The target is an S26 family signal peptidase from Bacillota.

Target sequence: MEPKIDLEKLLNNGAIIRIRPQGYSMYPLFIPGRDEALIQQVPIGYLQRNDVVLYRRAHSILVLHRIYAVTPAGFFMVGDNQSELEGPIQPEQIKGKLIAFIHNGKEISVDNILYQILSFLWLWLLPIRPFCFKLSAFLRKLKQNLFRF

Starting binder: QQVIELEEEVVRDDGETYIRATLRDKNGNIITVYIPTPDAESAKQLLRLLLSDDDDDDDDDDDNIVYA

Predicted starting complex, target first:
Amino acid sequence: MEPKIDLEKLLNNGAIIRIRPQGYSMYPLFIPGRDEALIQQVPIGYLQRNDVVLYRRAHSILVLHRIYAVTPAGFFMVGDNQSELEGPIQPEQIKGKLIAFIHNGKEISVDNILYQILSFLWLWLLPIRPFCFKLSAFLRKLKQNLFRF
Amino acid sequence: QQVIELEEEVVRDDGETYIRATLRDKNGNIITVYIPTPDAESAKQLLRLLLSDDDDDDDDDDDNIVYA
Repeated sequence: MEPKIDLEKLLNNGAIIRIRPQGYSMYPLFIPGRDEALIQQVPIGYLQRNDVVLYRRAHSILVLHRIYAVTPAGFFMVGDNQSELEGPIQPEQIKGKLIAFIHNGKEISVDNILYQILSFLWLWLLPIRPFCFKLSAFLRKLKQNLFRF
Repeated sequence: QQVIELEEEVVRDDGETYIRATLRDKNGNIITVYIPTPDAESAKQLLRLLLSDDDDDDDDDDDNIVYA
């Protein structure tokens, strides 16, 4: 029998897990291949809006997204690079909370004031994110055209 | 599948002491674990217990991939 790494068992025993997330749904907080997330289990009652949590999507993959809302029906989630809510996510699906991230080799706690301000503001802007994404794409295209000259 | 154990005692910002272990899964992914324990030997025993697989779910091993 080969040993298996079981992230859920480690988290249930109070361990902190440092892993590299895949995908771009939490861009720019995580760029795949370079940035790392530190995750630890916390009591469900401590979870609030703007926390980033690890949860298992119904009998499927592990996802690391931001809590948009805590409701009696469950948690509603959104990736930082997305505009659509997912939920309700049940408390039993939540495996841990992001406590820190590593950018450019430096560990930054989620308690960092600048991180808290920027992430909370971006979450508050959710209704206009489609417009923000369109504007960003237009400006990148304009910048690209200027460099060709 | 091999576990890489590079164990060192670390005090984190919360004032708690951890043993840091580096693990490799079967896909070659490196996972670092901080184990909250008073000494390295207790951390090794806990890690061996937690990595001991007594389930027979051997058909798919990407359960530990985190998407973000």

All structures and binding effects described here are computed, not measured.

## Mutant 1

In the starting binder, our baseline, V66 packs against target I19, L54 and L62 and forms a backbone hydrogen bond with target Q22. Binder L47 grazes target L10, and D57 has no steady contact. Should L47Y + D57S + V66D be avoided?

Result: Yes, predicted binding drops sharply. The binder shifts, and D66 only brushes the target. A charge among hydrophobic side chains is the likely problem, though the swaps are not tested separately.

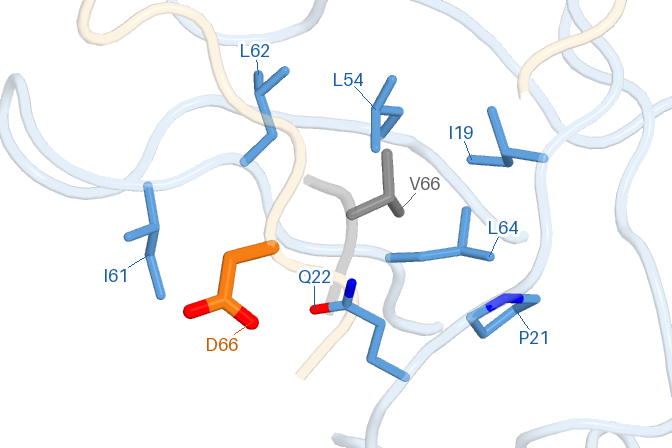
V66D near target I19, L54 and L62, with the old side chain gray, the new one orange and target residues blue. These views use one predicted model apiece and draw its polar contacts as dashes; a bond that most other predictions lack is treated as absent in the text.

## Mutant 2

Binder E9 has no steady contact, D53 skims the target's N-terminus, and D63 grazes target R56 and L62. Is E9I + D53S + D63N predicted to strengthen or weaken binding?

Result: Neither; it stays about the same. N63 hydrogen-bonds to target R56, but the other new residues contribute little contact. The baseline stands.

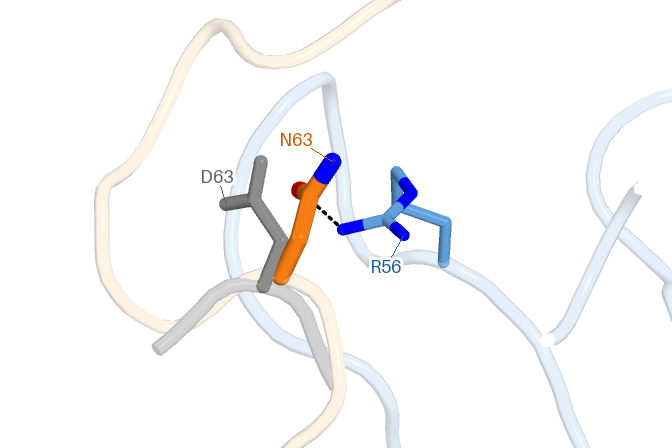
D63N beside target R56.

## Mutant 3

Binder R12 rests on target I16 and forms a salt bridge with target E107. Binder V33, on the third strand, packs against target L10 and I17. Does R12E + V33F improve affinity?

Result: No, predicted affinity falls steeply, and no reliable binding arrangement emerges. Glutamate could repel target E107, and phenylalanine could crowd the space valine fills.

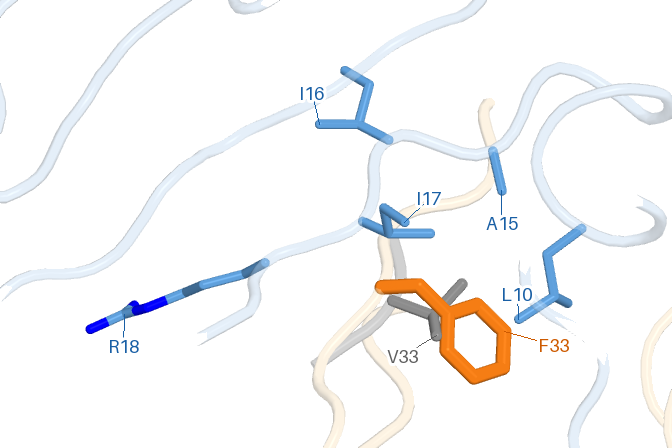
V33F with target L10, I17 and neighbors.

## Mutant 4

The binder's last residue, A68, nestles against target P21, M26 and L64, with backbone hydrogen bonds to target Q22, Y24 and S25. Binder L50 touches target K9, L10 and N13, and R24 grazes target I5. How does predicted affinity change with R24L + L50M + A68Q?

Result: It falls. M50 keeps the same partners and L24 has none, while Q68 trades alanine's packing and hydrogen bonds for glancing contacts. Glutamine is probably too large for this spot.

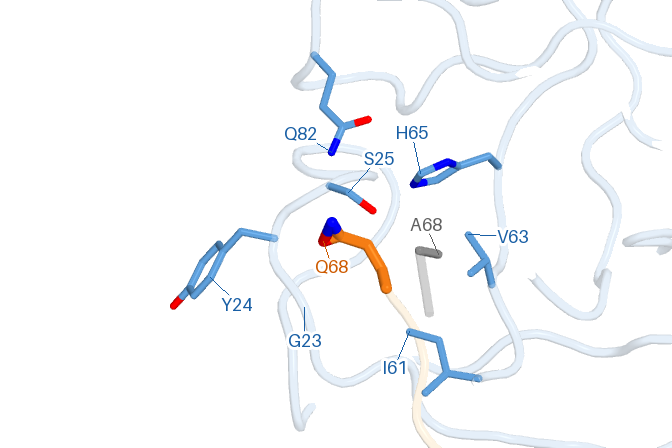
A68Q near target Y24 and S25, with the old binder overlaid on the new pose.

## Mutant 5

Binder Q2 has no steady partner, while L50, on the first helix, lies against target K9, L10 and N13. How does Q2L + L50I compare with the baseline?

Result: It probably outperforms it. L2 packs on target P3 and I5, and I50 retains target L10 and N13. Covering the target's nonpolar N-terminal residues plausibly helps, although either swap could be responsible. Both enter the baseline.

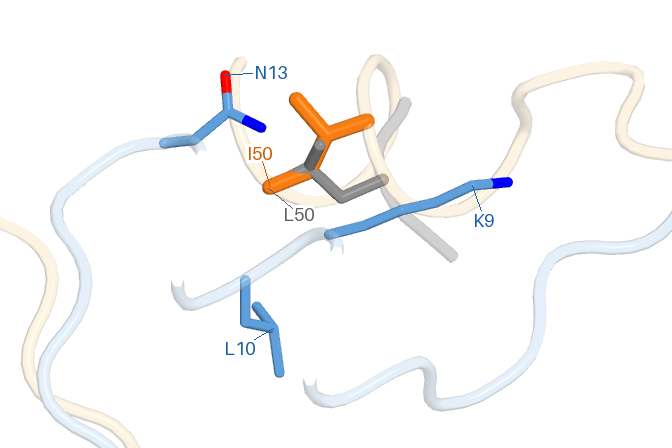
L50I beside target K9, L10 and N13.

## Mutant 6

In the binder's acidic loop, D53 brushes target M1 and K9, and D55 forms a salt bridge with that lysine. Would D53E + D55S be an upgrade?

Result: No, the prediction is a wash. S55 loses the salt bridge, while E53 gains a backbone hydrogen bond to target K9. These may cancel, or such contacts may matter little. Neither swap is kept.

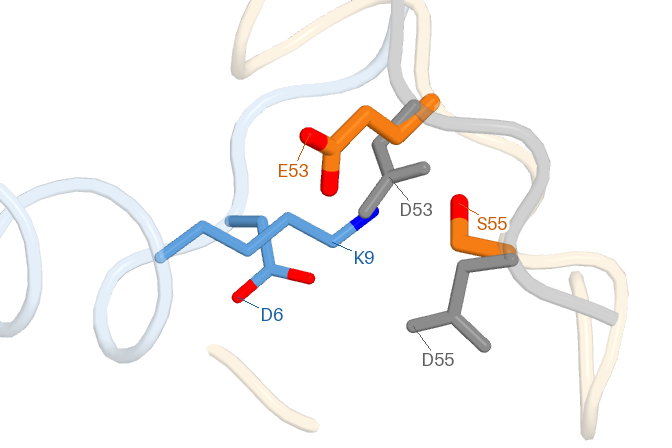
D53E + D55S near target D6 and K9.

## Mutant 7

Binder I31 packs on target I5 and I19, and D63 has a backbone hydrogen bond to target R56. Binder N64 touches target I5 and L7 and hydrogen-bonds to their backbone. Should I31V + D63N + N64A be avoided?

Result: No, predicted binding improves, and all three are kept. V31 adds target L7 to its partners. N63 touches target D6 and hydrogen-bonds to target R56 and the L7 backbone, while A64 retains only its packing on target I5.

Smaller side chains may let this region settle closer. D63N brought no gain in mutant 2, so the benefit seems to involve at least one of its companions.

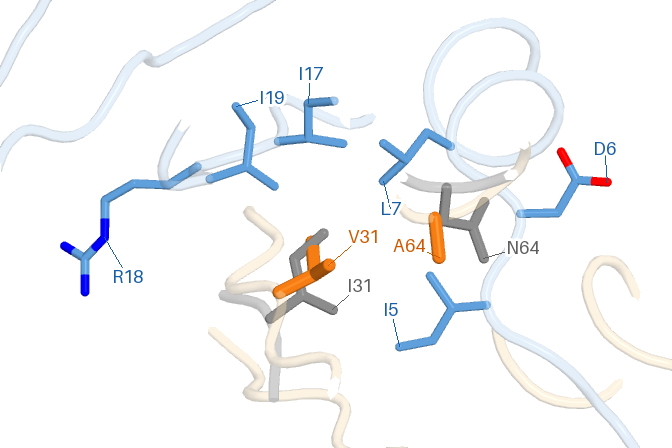
I31V + N64A around target I5, L7 and I19.

## Mutant 8

Binder D53 lightly touches target M1 and K9, and D56 has no steady partner. Is D53A + D56S predicted to strengthen or weaken binding?

Result: Neither; there is little change, so the baseline stays. A53 grazes target K9 and S56 remains free. Both acidic side chains appear dispensable.

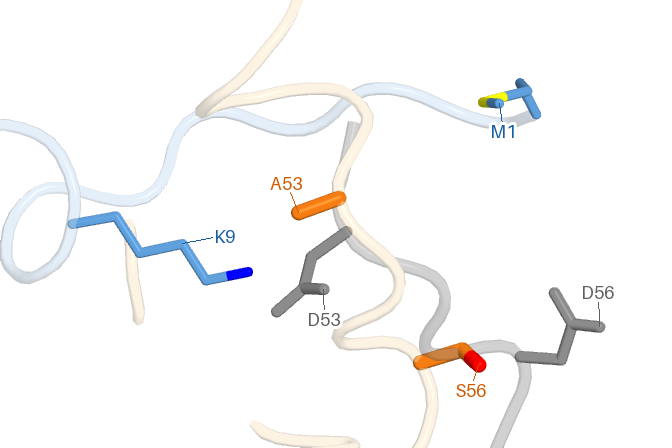
D53A + D56S with target M1 and K9.

## Mutant 9

Binder P36, on the third strand, touches target G14, while D58 in the acidic loop has no steady contact. Could you tell me whether P36M + D58Y improves affinity?

Result: Yes, predicted affinity improves, and both swaps join the baseline. M36 loses its target contact, but Y58 packs on target R56 and H59. An aromatic ring suits the flat faces of arginine and histidine, making it a plausible contributor, though replacing proline could also matter.

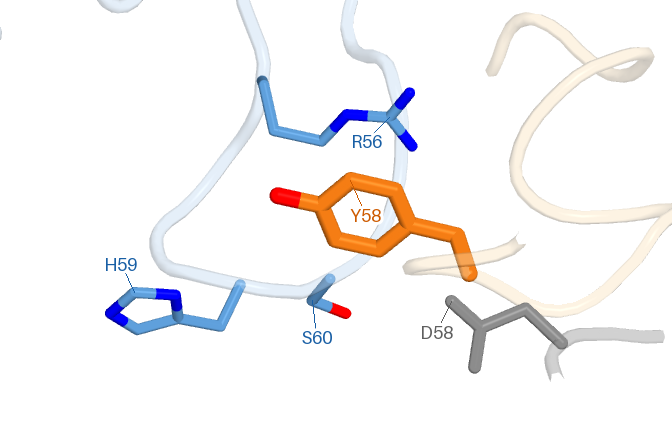
D58Y near target R56, H59 and S60, with the old binder overlaid on the new pose.

## Mutant 10

Binder T32 packs against target R18 and pairs with its backbone. Neither E9 nor K26 of the binder steadily touches the target. What happens to predicted affinity with E9I + K26G + T32I?

Result: It falls sharply, with no dependable model of the complex. E9I was tolerated in mutant 2, which casts suspicion on the others. Glycine might loosen the binder's loop, or isoleucine might disturb the strand pairing.

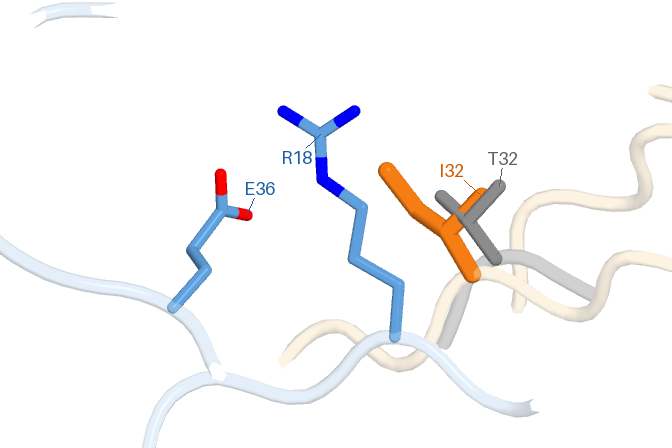
T32I with target R18 and E36.

## Mutant 11

Binder S52 skims target M1 and P3, and I65 in the tail rests on target Q22. How does S52T + I65T measure up against the baseline?

Result: It probably matches it, and is not adopted. T52 makes the same faint contacts, while T65 only brushes target L7, Q22 and L62. Close hydrophobic packing at binder position 65 seems unnecessary.

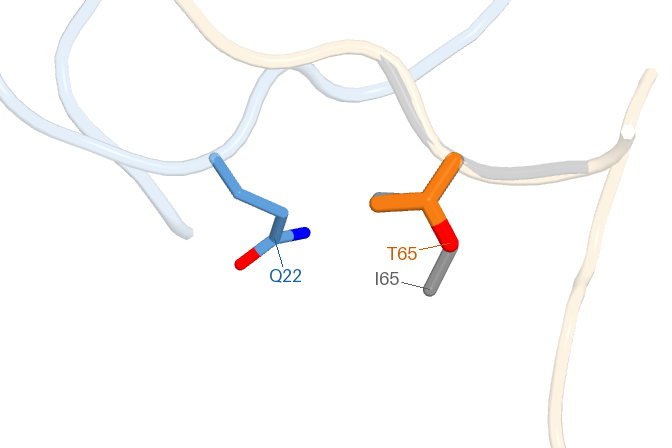
I65T beside target Q22.

## Mutant 12

Binder D54 grazes target M1 and K9, while I65 again starts against target Q22. Suppose someone swaps in D54M + I65H. Is that an upgrade?

Result: No, predicted binding is about level, and the baseline remains. M54 packs on target M1 and H65 on target Q22. The polar glutamine apparently accepts quite different neighbors.

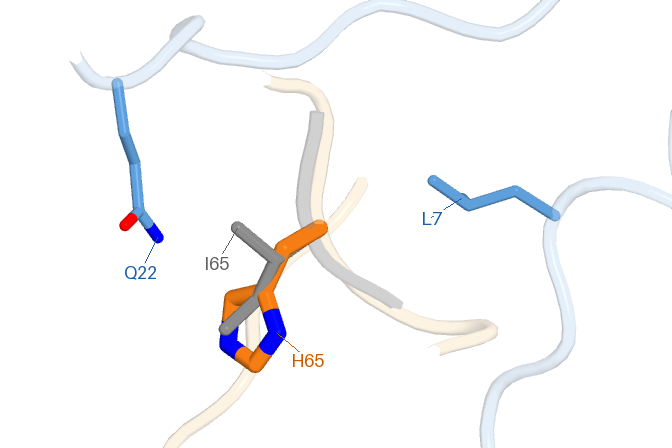
I65H near target L7 and Q22.

## Mutant 13

Binder L51 packs on target D6 and L10 and pairs with the target K4 backbone, while D54 makes only faint contacts. Binder Y67 lies against target Q22 and I61, with backbone hydrogen bonds to target L62 and L64. Should L51E + D54S + Y67I be avoided?

Result: Yes, predicted binding drops a long way. E51 exchanges leucine's partners for target P3, and S54 remains peripheral. I67 keeps the backbone bonds but loses the ring's packing. Losing hydrophobic contact at 51, 67 or both is the likely cost.

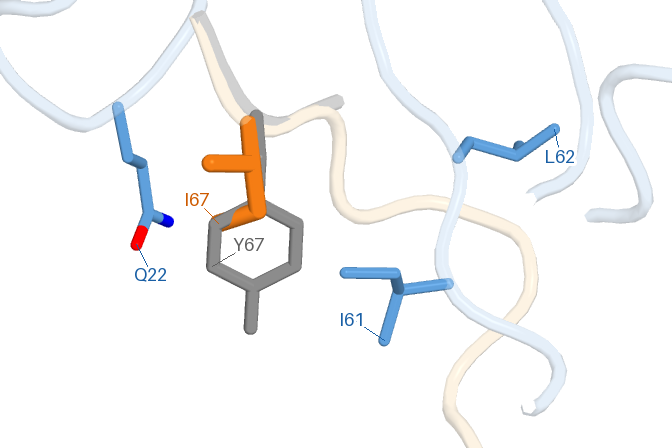
Y67I with target Q22, I61 and L62.

## Mutant 14

Binder Y18, on the second strand, rests on target I16, and R48 just reaches target P3. Is Y18I + R48A predicted to strengthen or weaken binding?

Result: It is predicted to weaken it. A48 still grazes target P3, but I18 has no steady contact, and the salt bridge from binder R12 to target E107 disappears. Isoleucine may lack the ring's reach, though R48A could share the blame.

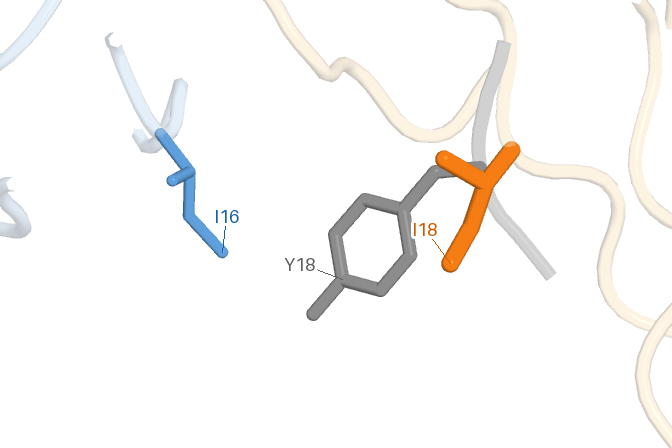
Y18I beside target I16.

## Mutant 15

Binder R24 brushes target I5, and T32 meets target R18 through both packing and backbone hydrogen bonding. Does R24M + T32I improve affinity?

Result: No, predicted affinity holds steady, and the baseline is unchanged. Both new residues preserve those contacts, probably helped at 32 by isoleucine sharing threonine's strand-friendly branched shape. This points to K26G, alone or in combination, as the trouble in mutant 10.

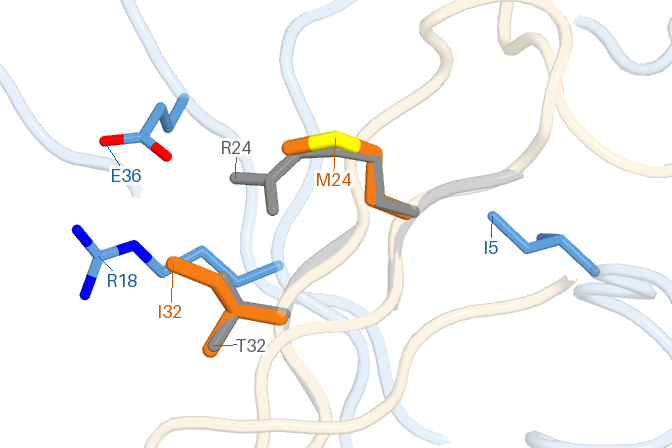
R24M + T32I with target I5, R18 and E36.

## Mutant 16

Binder T32 pairs with target R18. In the binder's tail, Y67 packs on target Q22 and I61, and A68 on target P21 and M26, both also making backbone hydrogen bonds. How does predicted affinity respond to T32N + Y67S + A68L?

Result: It falls steeply, and the binder cannot be placed reliably. Losing the ring at 67 and enlarging 68 echo mutants 13 and 4, though asparagine could also weaken the strand at 32.

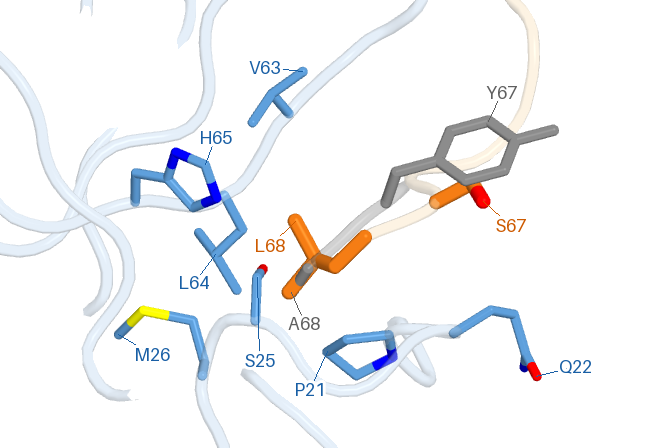
Y67S + A68L among target P21, Q22, M26 and L64.

## Mutant 17

Binder R12 forms a salt bridge with target E107. Binder V66 sits against target I19, L54 and L64 and pairs with the target Q22 backbone. How does R12Y + V66M compare with the baseline?

Result: It probably underperforms by a wide margin, yielding no trustworthy pose. Tyrosine cannot supply the positive charge, and methionine may be too long for valine's pocket. Either could explain the loss.

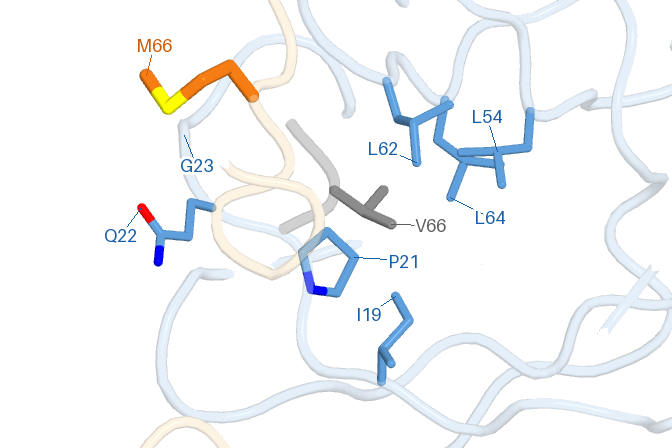
V66M near target I19, L54 and L64, with the mutant overlaid on the baseline's pose.

## What this target wants

The best design is mutant 9, carrying Q2L + I31V + P36M + L50I + D58Y + D63N + N64A. It is predicted to bind far better than the starting binder, with a confidently modelled interface.

Final binder: QLVIELEEEVVRDDGETYIRATLRDKNGNIVTVYIMTPDAESAKQLLRLILSDDDDDYDDDDNAIVYA

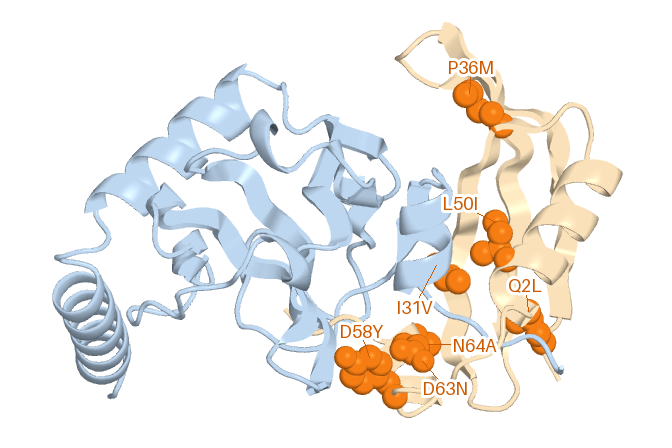
The final complex, with the target pale blue, the binder pale orange and side chains that differ from the start as orange spheres.

The predictions favor a binder tail anchored by backbone hydrogen bonds to target Q22, Y24, S25, L62 and L64. It appears to need a compact hydrophobic residue at 66, an aromatic ring at 67 and a small side chain at 68.

They also favor a binder strand, positions 31 to 34, paired with target I16 and R18. Small branched side chains suit 31 and 33, and either threonine or isoleucine suits 32. Nearby, the preferred binder keeps Y18 on target I16 and the positive R12 opposite target E107.

Along the target's N-terminal stretch, the favored binder residues are hydrophobic at 2, 50 and 51, with asparagine at 63 and alanine at 64. Binder Y58 adds a ring against target R56 and H59. Binder positions 53, 56 and 65 look permissive.

The predictions argue against charge at binder 51 or 66, extra bulk at 33, 66 or 68, glycine at 26, and losing R12 or the rings at 18 and 67. Every swap comes with companions, so each of these preferences is an inference.